# Tuning a minibinder against a bacterial DNA lyase

Target, a bacterial DNA-(apurinic or apyrimidinic site) lyase: MPFLSLPHPLDLSATLLGGQSFCWKLLSPGVFQGWIQSLPVRLEYKAGNLSWDNPALSCDQIRQYLSLDLDLPSIFQTFPPLDLHLKAAWQSHSGLRPVREDPWECLSNFICSSLKQILQIQQINDRLRTQLGGTNRVFPSPGVICKAGETALRSCSMGYRARHLAATAKILAENPALLDIPHSLSTPEAAARLETLPGVGPKISRCVLLYAYSRWDAFPIDVWVNRLVWELYFPGKRKPPRLSELELWSAKHFGSHRGLAQLFLFHWYRTGPGARPNSSPKNPLVKRGSRHRS

Starting minibinder, 85 residues: MTEDEREEVAEILRYLEKLLGWYRAGWIPLEYIVEVARYLKDNVGPDYEPEGRELREIIDGNIEDPEAQRRLIALLERMIAKLKA

Structure prediction before any mutation:
């Protein structure tokens, strides 16, 4: 069984099931089943070794998918040294990695994500593969989805999102080069290109740029990220920051790796010793223990 | 509209009800309500007239105008109330 010996921690559960990718299932403790480069694979991390059961996947393909080439410790040294929240998020979750998902699958997942929980998006991905992916359950191409049409997509439990996905698939079947985003195109220009597609707004474009294109300066913002930043970084602000304020602030405060900062902060906020929002955002003006709680 | 389509619009409206509660509590900015209302605008069918027409008028107009924002909130509250009736 091919393997990589890693000099750093790796948390496959946080990485594969945390909302970056939606094709992974936990099979048994430490063992995950999914797809990389349209090849089925089981991944296991144990005792410093990452192993997989499909020898058609090279070490380099595994490294690329899990961003194992990325020097996260050095990147985290570039963040403001007095940002104790981000420091705690990093120290608590140093095994978390950004993924490099397939651009079309990533885009499809996030078009389907509006008003959906992670588990629901995983179910949509599984149904797309089961109904449209053939015997190998590959993620269906834009051409396959375009041919299947909106009615078939609605049977995959995506509801009204099917209209957007079908329309986007038609555009990409006719012009697949739209997803060939050159490195020389800036992240705002790349986002604007993606936002021409049906169902793709500013949050979805940044998710795709972050998780499929390694654009670490893409900073996706939703209600939860706004709440997180408000509680942690604006405890004296009476109202939540506007989206434009948050976009400018995040660029100044986190800099060119702000998408990675968001990834780690959000995971920590959701699961770790930080704030634990289960249902509603909290008011950050609660002075009784706001900054001193973990 | 099919029963499935009506149920999906109902899901959007129930989520908007939550967001409106959070907005009134001062926990989120109005921009998140506007964002979901744009999604609703693209997904309401003829069963939601005349509310659908009014929604498109408000969203496609000057949404930064405080009067437009008040009209949006009032409209969404009426649509949510009709859902619950």
């Amino acid at each position: 069984m091919p393997f990589l010996s890693l000099p750093h921690p790796l948390d496959l559960s946080a990485t594969l099931l945390g909302g970056q990718s939606f094709c992974w299932k936990l099979l048994s403790p430490g063992v995950f089943q999914g797809w990389i480069q349209s090849l089925p694979v089981r991944l296991e991390y144990k005792a410093g070794n990452l192993s997989w059961d499909n020898p058609a996947l090279s070490c380099d393909q595994i490294r690329q998918y899990l961003s194992l080439d990325l020097d996260l410790p050095s990147i985290f040294q570039t963040f403001p040294p007095l940002d104790l929240h981000l420091k705690a998020a990093w120290q608590s979750h140093s095994g978390l990695r950004p993924v490099r998902e397939d651009p079309w699958e990533c885009l499809s997942n996030f078009i389907c994500s509006s008003l959906k929980q992670i588990l629901q998006i995983q179910q949509i991905n599984d149904r797309l593969r089961t109904q449209l992916g053939g015997t190998n359950r590959v993620f269906p191409s834009p051409g396959v989805i375009c041919k299947a049409g909106e009615t078939a997509l609605r049977s995959c439990s995506m509801g009204y999102r099917a209209r957007h996905l079908a329309a986007t698939a038609k555009i990409l079947a006719e012009n697949p080069a739209l997803l060939d985003i050159p490195h020389s195109l800036s992240t705002p220009e790349a986002a604007a290109r993606l936002e021409t597609l049906p169902g793709v707004g500013p949050k979805i474009s940044r998710c795709v740029l972050l998780y499929a294109y390694s654009r670490w300066d893409a900073f996706p913002i939703d209600v939860w990220v706004n709440r997180l930043v408000w509680e942690l970084y604006f405890p004296g602000k009476r109202k939540p920051p506007r989206l434009s304020e948050l976009e400018l602030w995040s660029a100044k405060h986190f800099g060119s790796h702000r998408g990675l900062a968001q990834l780690f902060l959000f995971h920590w906020y959701r699961t770790g010793p930080g704030a634990r929002p289960n249902s509603s955002p909290k008011n950050p003006l609660v002075k009784r223990g706001s900054r001193h709680r973990s | 509209m099919t029963e499935d389509e009506r149920e999906e619009v109902a899901e959007i409206l129930r989520y908007l009800e939550k967001l409106l509660g959070w907005y009134r509590a001062g926990w989120i900015p109005l921009e998140y309500i506007v964002e979901v209302a744009r999604y609703l605008k693209d997904n309401v069918g003829p069963d939601y007239e005349p509310e659908g027409r009014e929604l498109r008028e408000i969203i496609d107009g000057n949404i930064e105008d405080p009067e437009a924002q008040r009209r949006l909130i009032a409209l969404l509250e009426r649509m949510i109330a009709k859902l619950k009736a």

The site on the target combines helix residues, including R154, Y160, R161, R163, V223, W224 and N226, with loop residues such as L115, D222, P240 and R242. It offers both positive charges and nonpolar surfaces.

All structures and binding outcomes here are computed, not measured. Each trial is compared with the reference, the best design so far, which is initially the starting sequence.

## Trial 1: R6I

Binder R6 lies in helix 1. Its contacts are unknown because the starting design cannot be placed reliably on the target. What does isoleucine do here?

Result: Predicted binding stays about the same, and the change is not kept. The binder's placement remains uncertain.

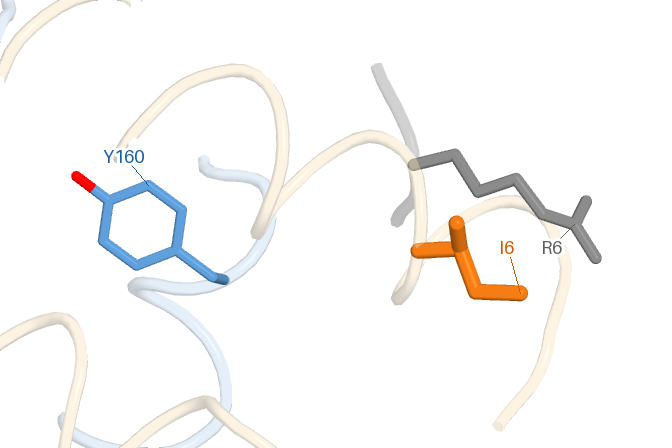
R6I is shown with target Y160, with the old side chain in gray, the new one in orange and target residues in blue. The close-ups each come from a single predicted structure, whose polar contacts are dashed; the description keeps to bonds found in a majority of the models.

## Trial 2: E8L

Binder E8, also in helix 1, has no known partners. What happens when leucine replaces its negative charge with a nonpolar group?

Result: The change is predicted to weaken binding and is dropped. No dependable structure emerges to explain why.

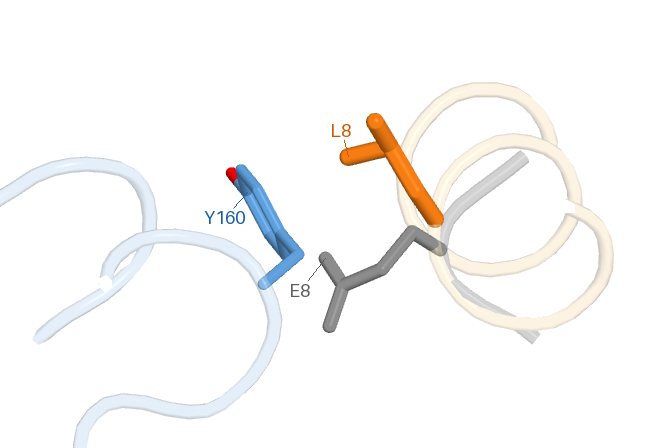
E8L is shown with target Y160, the old binder laid onto the new pose.

## Trial 3: E11Q

The contacts of binder E11 in helix 1 are likewise unresolved. How does glutamine, similar in size but neutral, compare?

Result: Glutamine is predicted to weaken binding, so E11 stays. The charge may matter, though the complex is too uncertain to identify a partner.

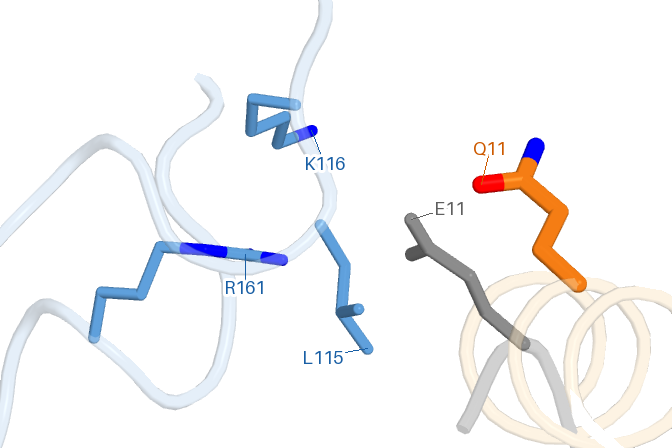
E11Q appears with target L115, K116 and R161.

## Trial 4: E8K

Lysine reverses the charge of binder E8, whose partners are still unknown. How does this helix 1 change fare?

Result: The reversal is predicted to weaken binding and is discarded. The pose remains unreliable, but this and E8L together suggest a preference for an acid here.

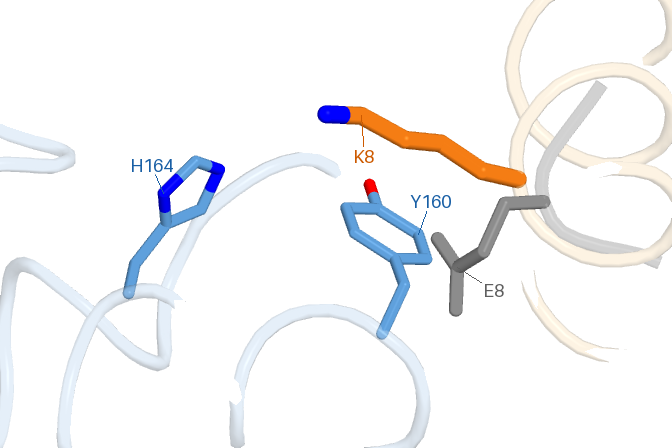
E8K is shown with target Y160 and H164, the old binder overlaid on the new pose.

## Trial 5: E11A

Alanine suits helices but removes most of the side chain of binder E11, which has no assigned contacts. What follows from that trade?

Result: E11A is predicted to weaken binding, and the reference stands. Placement is again unclear. Alanine and glutamine both remove the negative charge, a plausible common cause.

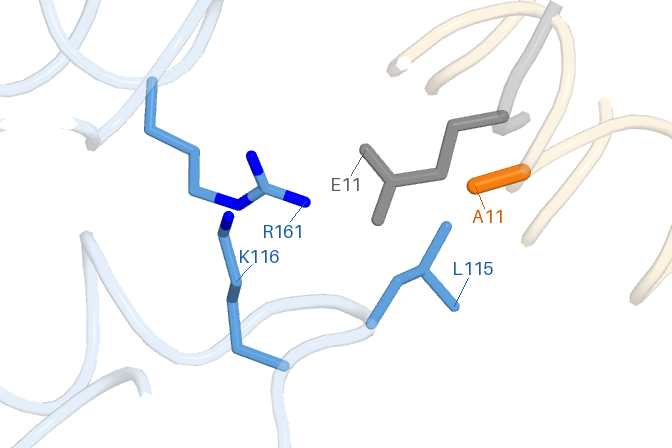
E11A appears with target L115, K116 and R161.

## Trial 6: E5L and E31L

Binder E5 in helix 1 and E31 in helix 2, neither with established contacts, both become leucine. What is the combined effect?

Result: The pair is predicted to weaken binding and is set aside. There is no trustworthy pose, and neither change can be singled out.

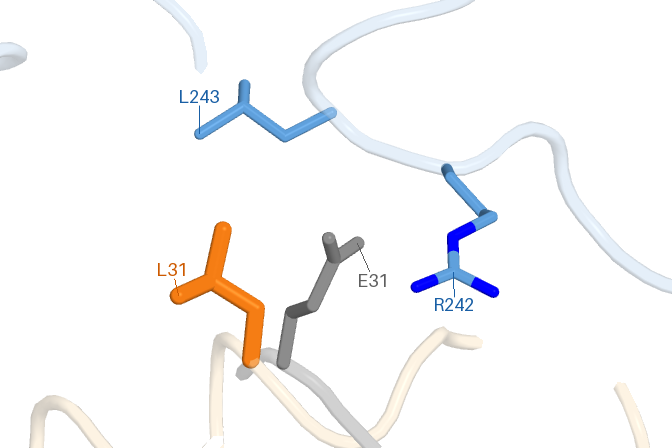
E31L is shown with target R242 and L243.

## Trial 7: G26K

Binder G26 sits in the loop between helices 1 and 2, with no known target neighbors. What does lysine do there?

Result: Lysine is predicted to weaken binding, so glycine remains. Added positive charge might suit this basic site poorly, but the structure is too uncertain to tell.

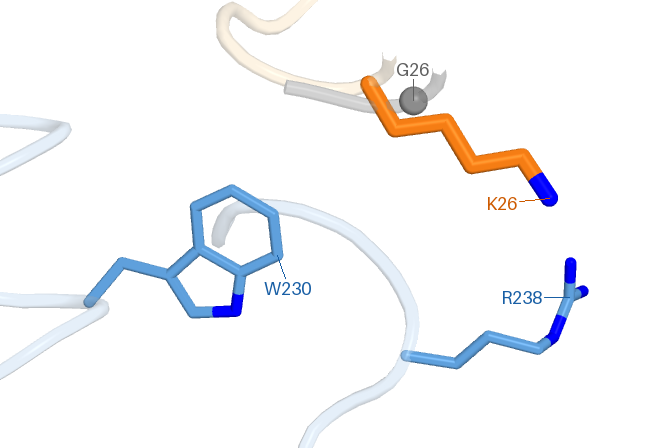
G26K appears with target W230 and R238.

## Trial 8: Y39L

Binder Y39 in helix 2 also lacks defined contacts. What happens when the smaller, branched leucine replaces its aromatic side chain?

Result: Y39L is predicted to strengthen binding greatly and becomes the reference. The binder now adopts a well-defined pose, with L39 resting against target L115 and Y160. Leucine probably fits this nonpolar patch better than the bulkier, hydroxyl-tipped tyrosine.

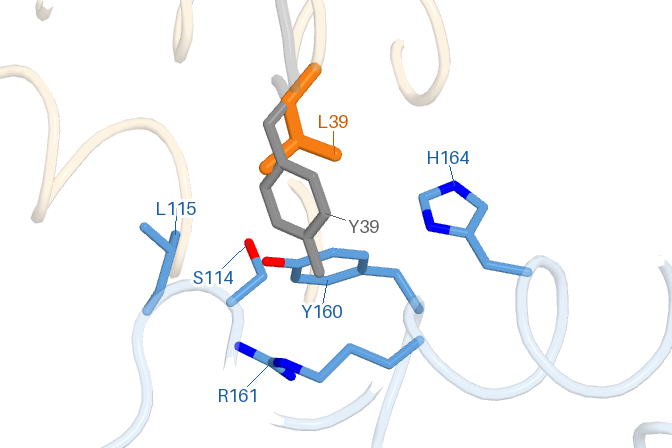
Y39L is shown with target S114, L115, Y160, R161 and H164.

## Trial 9: N43D

In helix 2, binder N43 lies against target Y160 and hydrogen-bonds to target R163. How does its negatively charged counterpart, aspartate, compare?

Result: Aspartate is predicted to weaken binding and is not adopted. D43 forms a salt bridge with R163 but loses contact with Y160. The charge pair may not repay the lost packing.

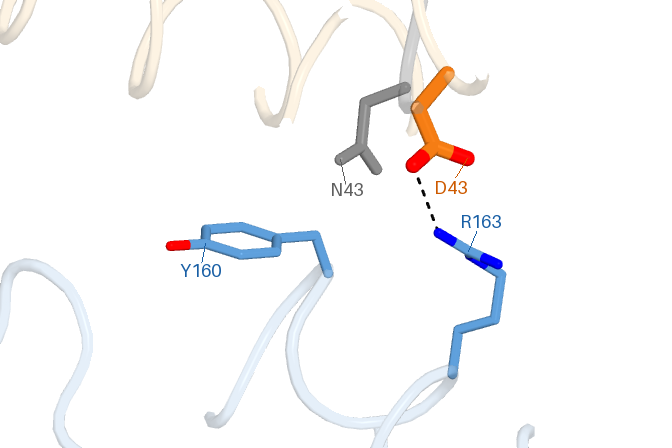
N43D appears with target Y160 and R163.

## Trial 10: P29E and Y32D

Binder loop residue P29 touches target P240. Binder Y32 in helix 2 contacts target D222, V223, N226 and L243, hydrogen-bonding to N226 and the D222 backbone. What if both become acidic?

Result: Together they are predicted to weaken binding sharply, and both are dropped. E29 still touches P240 and binder W27 gains target R227, but D32 retains only V223. Losing the ring's broad contact is a likely cause, though losing proline's rigidity could also contribute.

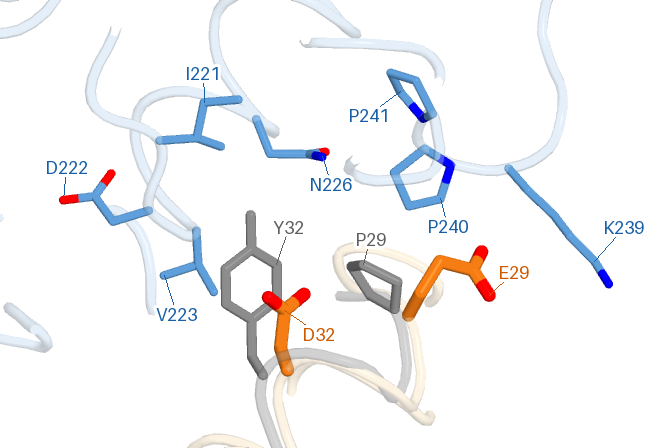
Y32D and P29E are shown with target residues including D222, V223, N226 and P240.

## Trial 11: E31I and N43Q

Binder E31 lies against target R242 and L243, with a salt bridge to the former and a hydrogen bond to the latter's backbone. Binder N43 meets target Y160 and R163. How do isoleucine at 31 and glutamine at 43 affect this helix 2 surface?

Result: The combination is predicted to weaken binding, leaving the reference unchanged. I31 makes no consistent target contact, while Q43 keeps Y160 but loses the R163 hydrogen bond. Either loss could be responsible.

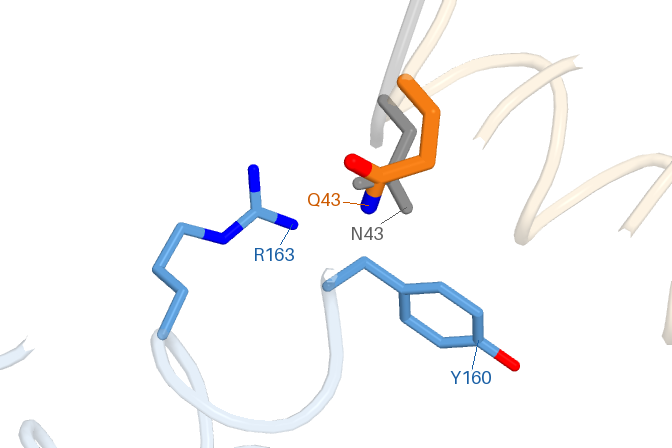
N43Q appears with target Y160 and R163.

## Trial 12: E31D

Binder E31 pairs with target R242 and bonds to the backbone of target L243. What happens with aspartate, equally charged but one carbon shorter?

Result: The shorter acid is predicted to strengthen binding and joins Y39L in the reference. D31 gives up the backbone hydrogen bond but keeps the salt bridge and the packing, while binder P29 gains target P241 and R242. Shortening the side chain may let the neighboring loop settle closer.

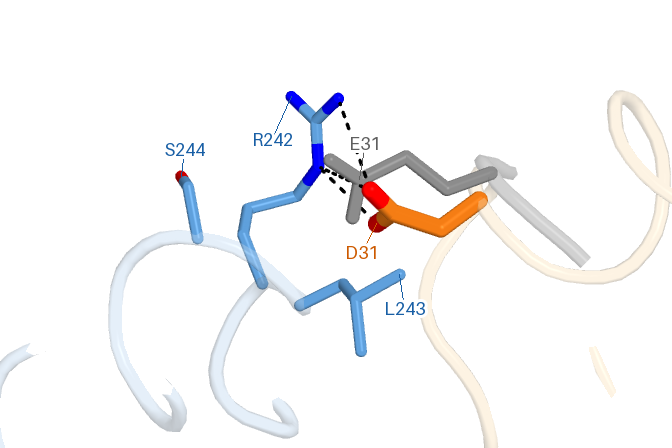
E31D is shown with target R242, L243 and S244.

## Trial 13: Y32F

Binder Y32 now rests on target D222, V223 and N226, hydrogen-bonding to N226 and the D222 backbone. What does removing its hydroxyl do?

Result: Little changes in predicted binding, so tyrosine stays. F32 loses the hydrogen bonds, keeps the packing and adds target L243, while binder W27 loses target N283. The ring appears to matter more than the hydroxyl.

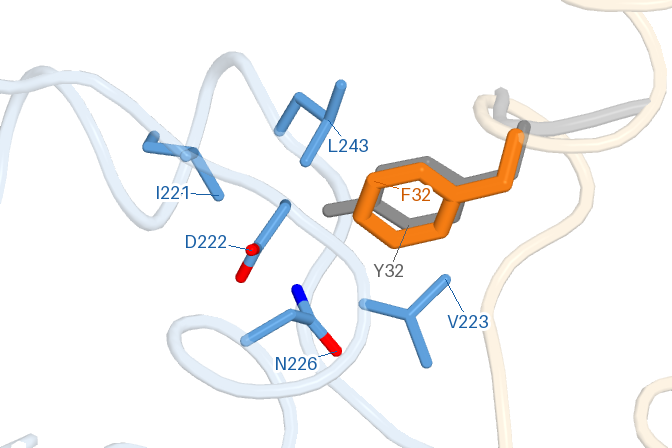
Y32F appears with target I221, D222, V223, N226 and L243.

## Trial 14: W27D

Binder loop residue W27 leans on target K282, N283 and P284. How does a small acid compare with this large aromatic residue?

Result: Binding is predicted to remain roughly level, and the reference keeps W27. D27 only grazes target R227, W230, P240, L285 and R288. The tryptophan's contacts may contribute little, or attraction to nearby arginines may offset their loss.

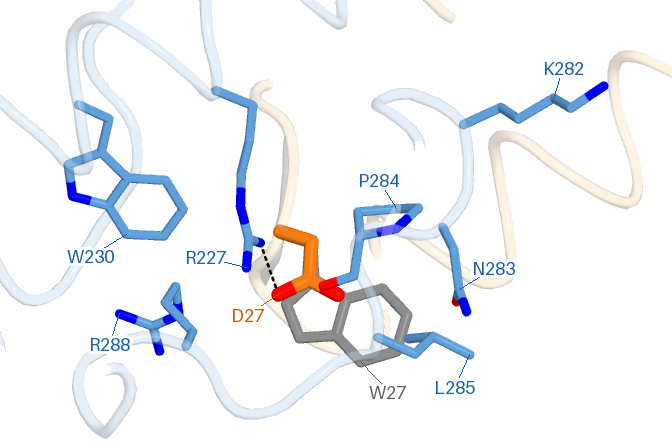
W27D is shown with target residues including R227, W230, K282, N283 and P284.

## Trial 15: Y32R

Arginine replaces binder Y32, whose side chain meets target D222, V223 and N226. How does a long, positively charged residue fare beside them?

Result: Y32R is predicted to weaken binding severely and is rejected. The binder can no longer be placed reliably. Since phenylalanine is tolerated and the design containing D32 also fares poorly, this patch seems to favor an aromatic ring over either charge.

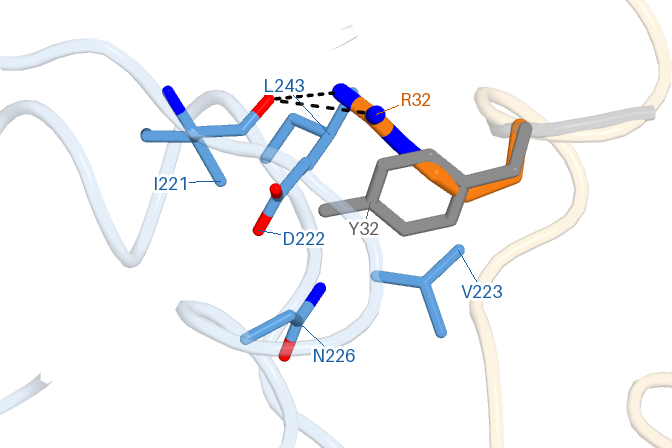
Y32R appears with target I221, D222, V223, N226 and L243.

## Trial 16: E8D and L30F

In the reference, binder E8 forms a salt bridge with target R154, touches target G159 and Y160, and hydrogen-bonds to the Y160 backbone. Binder L30 in helix 2 has no lasting target contact. What do aspartate at 8 and phenylalanine at 30 do together?

Result: They are predicted to strengthen binding, and both enter the reference. D8 keeps the R154 and Y160 interactions but loses G159. Binder D4 gains a salt bridge with R154, and binder Y32 gains target L243. The shorter acid may seat helix 1 more favorably. F30 has no consistent target partner but could act through the binder's fold, so the credit cannot be assigned.

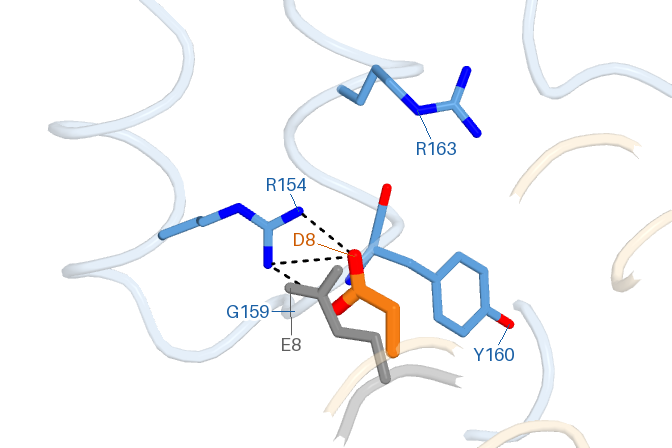
E8D is shown with target R154, G159, Y160 and R163.

## Trial 17: G26F

Binder loop residue G26 only brushes target W230 and P240. What does adding an aromatic side chain do?

Result: Predicted binding is essentially unchanged, and glycine is retained. F26 reaches target K239 and binder W22 gains target P284, but these contacts bring no evident benefit. Unlike lysine in the starting design, this uncharged residue is tolerated.

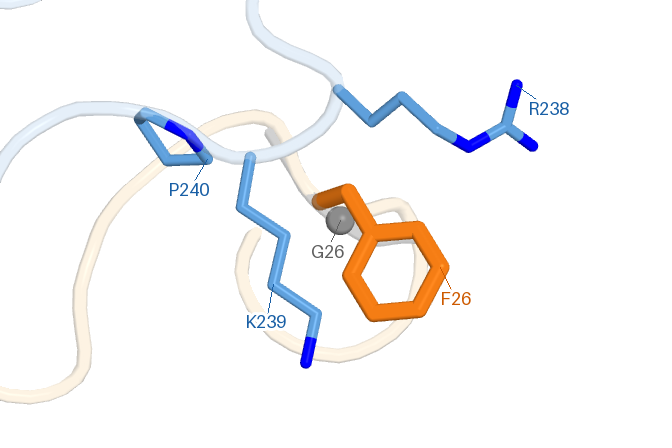
G26F appears with target R238, K239 and P240.

## The final design

The best design carries E8D, L30F, E31D and Y39L. It has a confidently modelled interface and is predicted to bind far more strongly than the start.

Final sequence: MTEDEREDVAEILRYLEKLLGWYRAGWIPFDYIVEVARLLKDNVGPDYEPEGRELREIIDGNIEDPEAQRRLIALLERMIAKLKA

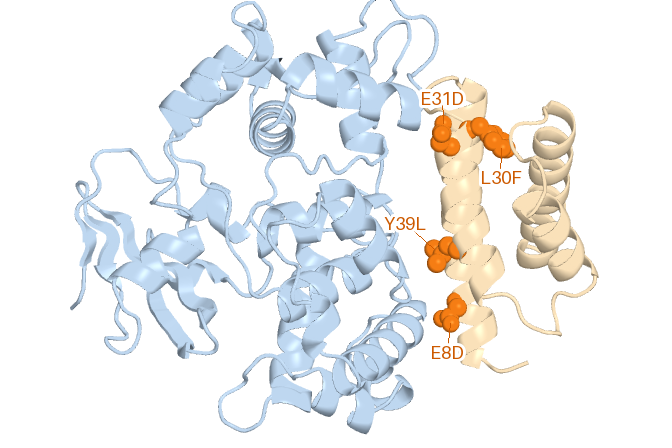
The whole final complex shows the target in pale blue, the binder in pale orange and the side chains that differ from the start as orange spheres.

## What this target wants from a binder

The predictions favor well-fitted nonpolar anchors: leucine at binder position 39, against target L115 and Y160, and an aromatic ring at 32, against target D222, V223, N226 and L243. Tyrosine and phenylalanine serve about equally at 32. Binder I12, Y15, W22 and I28 extend the modelled packing, though no trial tests them, and P29 lies along target P240 to R242.

Around these anchors, the predictions favor acids facing the target's arginines: binder D4 and D8 at R154, E11 at R161, and D31 and E64 at R242. Length matters too, with aspartate preferred to glutamate at 31 and possibly at 8. Binder position 43 is an exception, where neutral asparagine is preferred to aspartate beside target R163.

The predictions argue against removing the acids at binder positions 8 and 11, and probably 31. They also disfavor a charged residue at 32, tyrosine at 39 and lysine at 26. Phenylalanine at 26 and aspartate at 27 are each tolerated, with no predicted gain.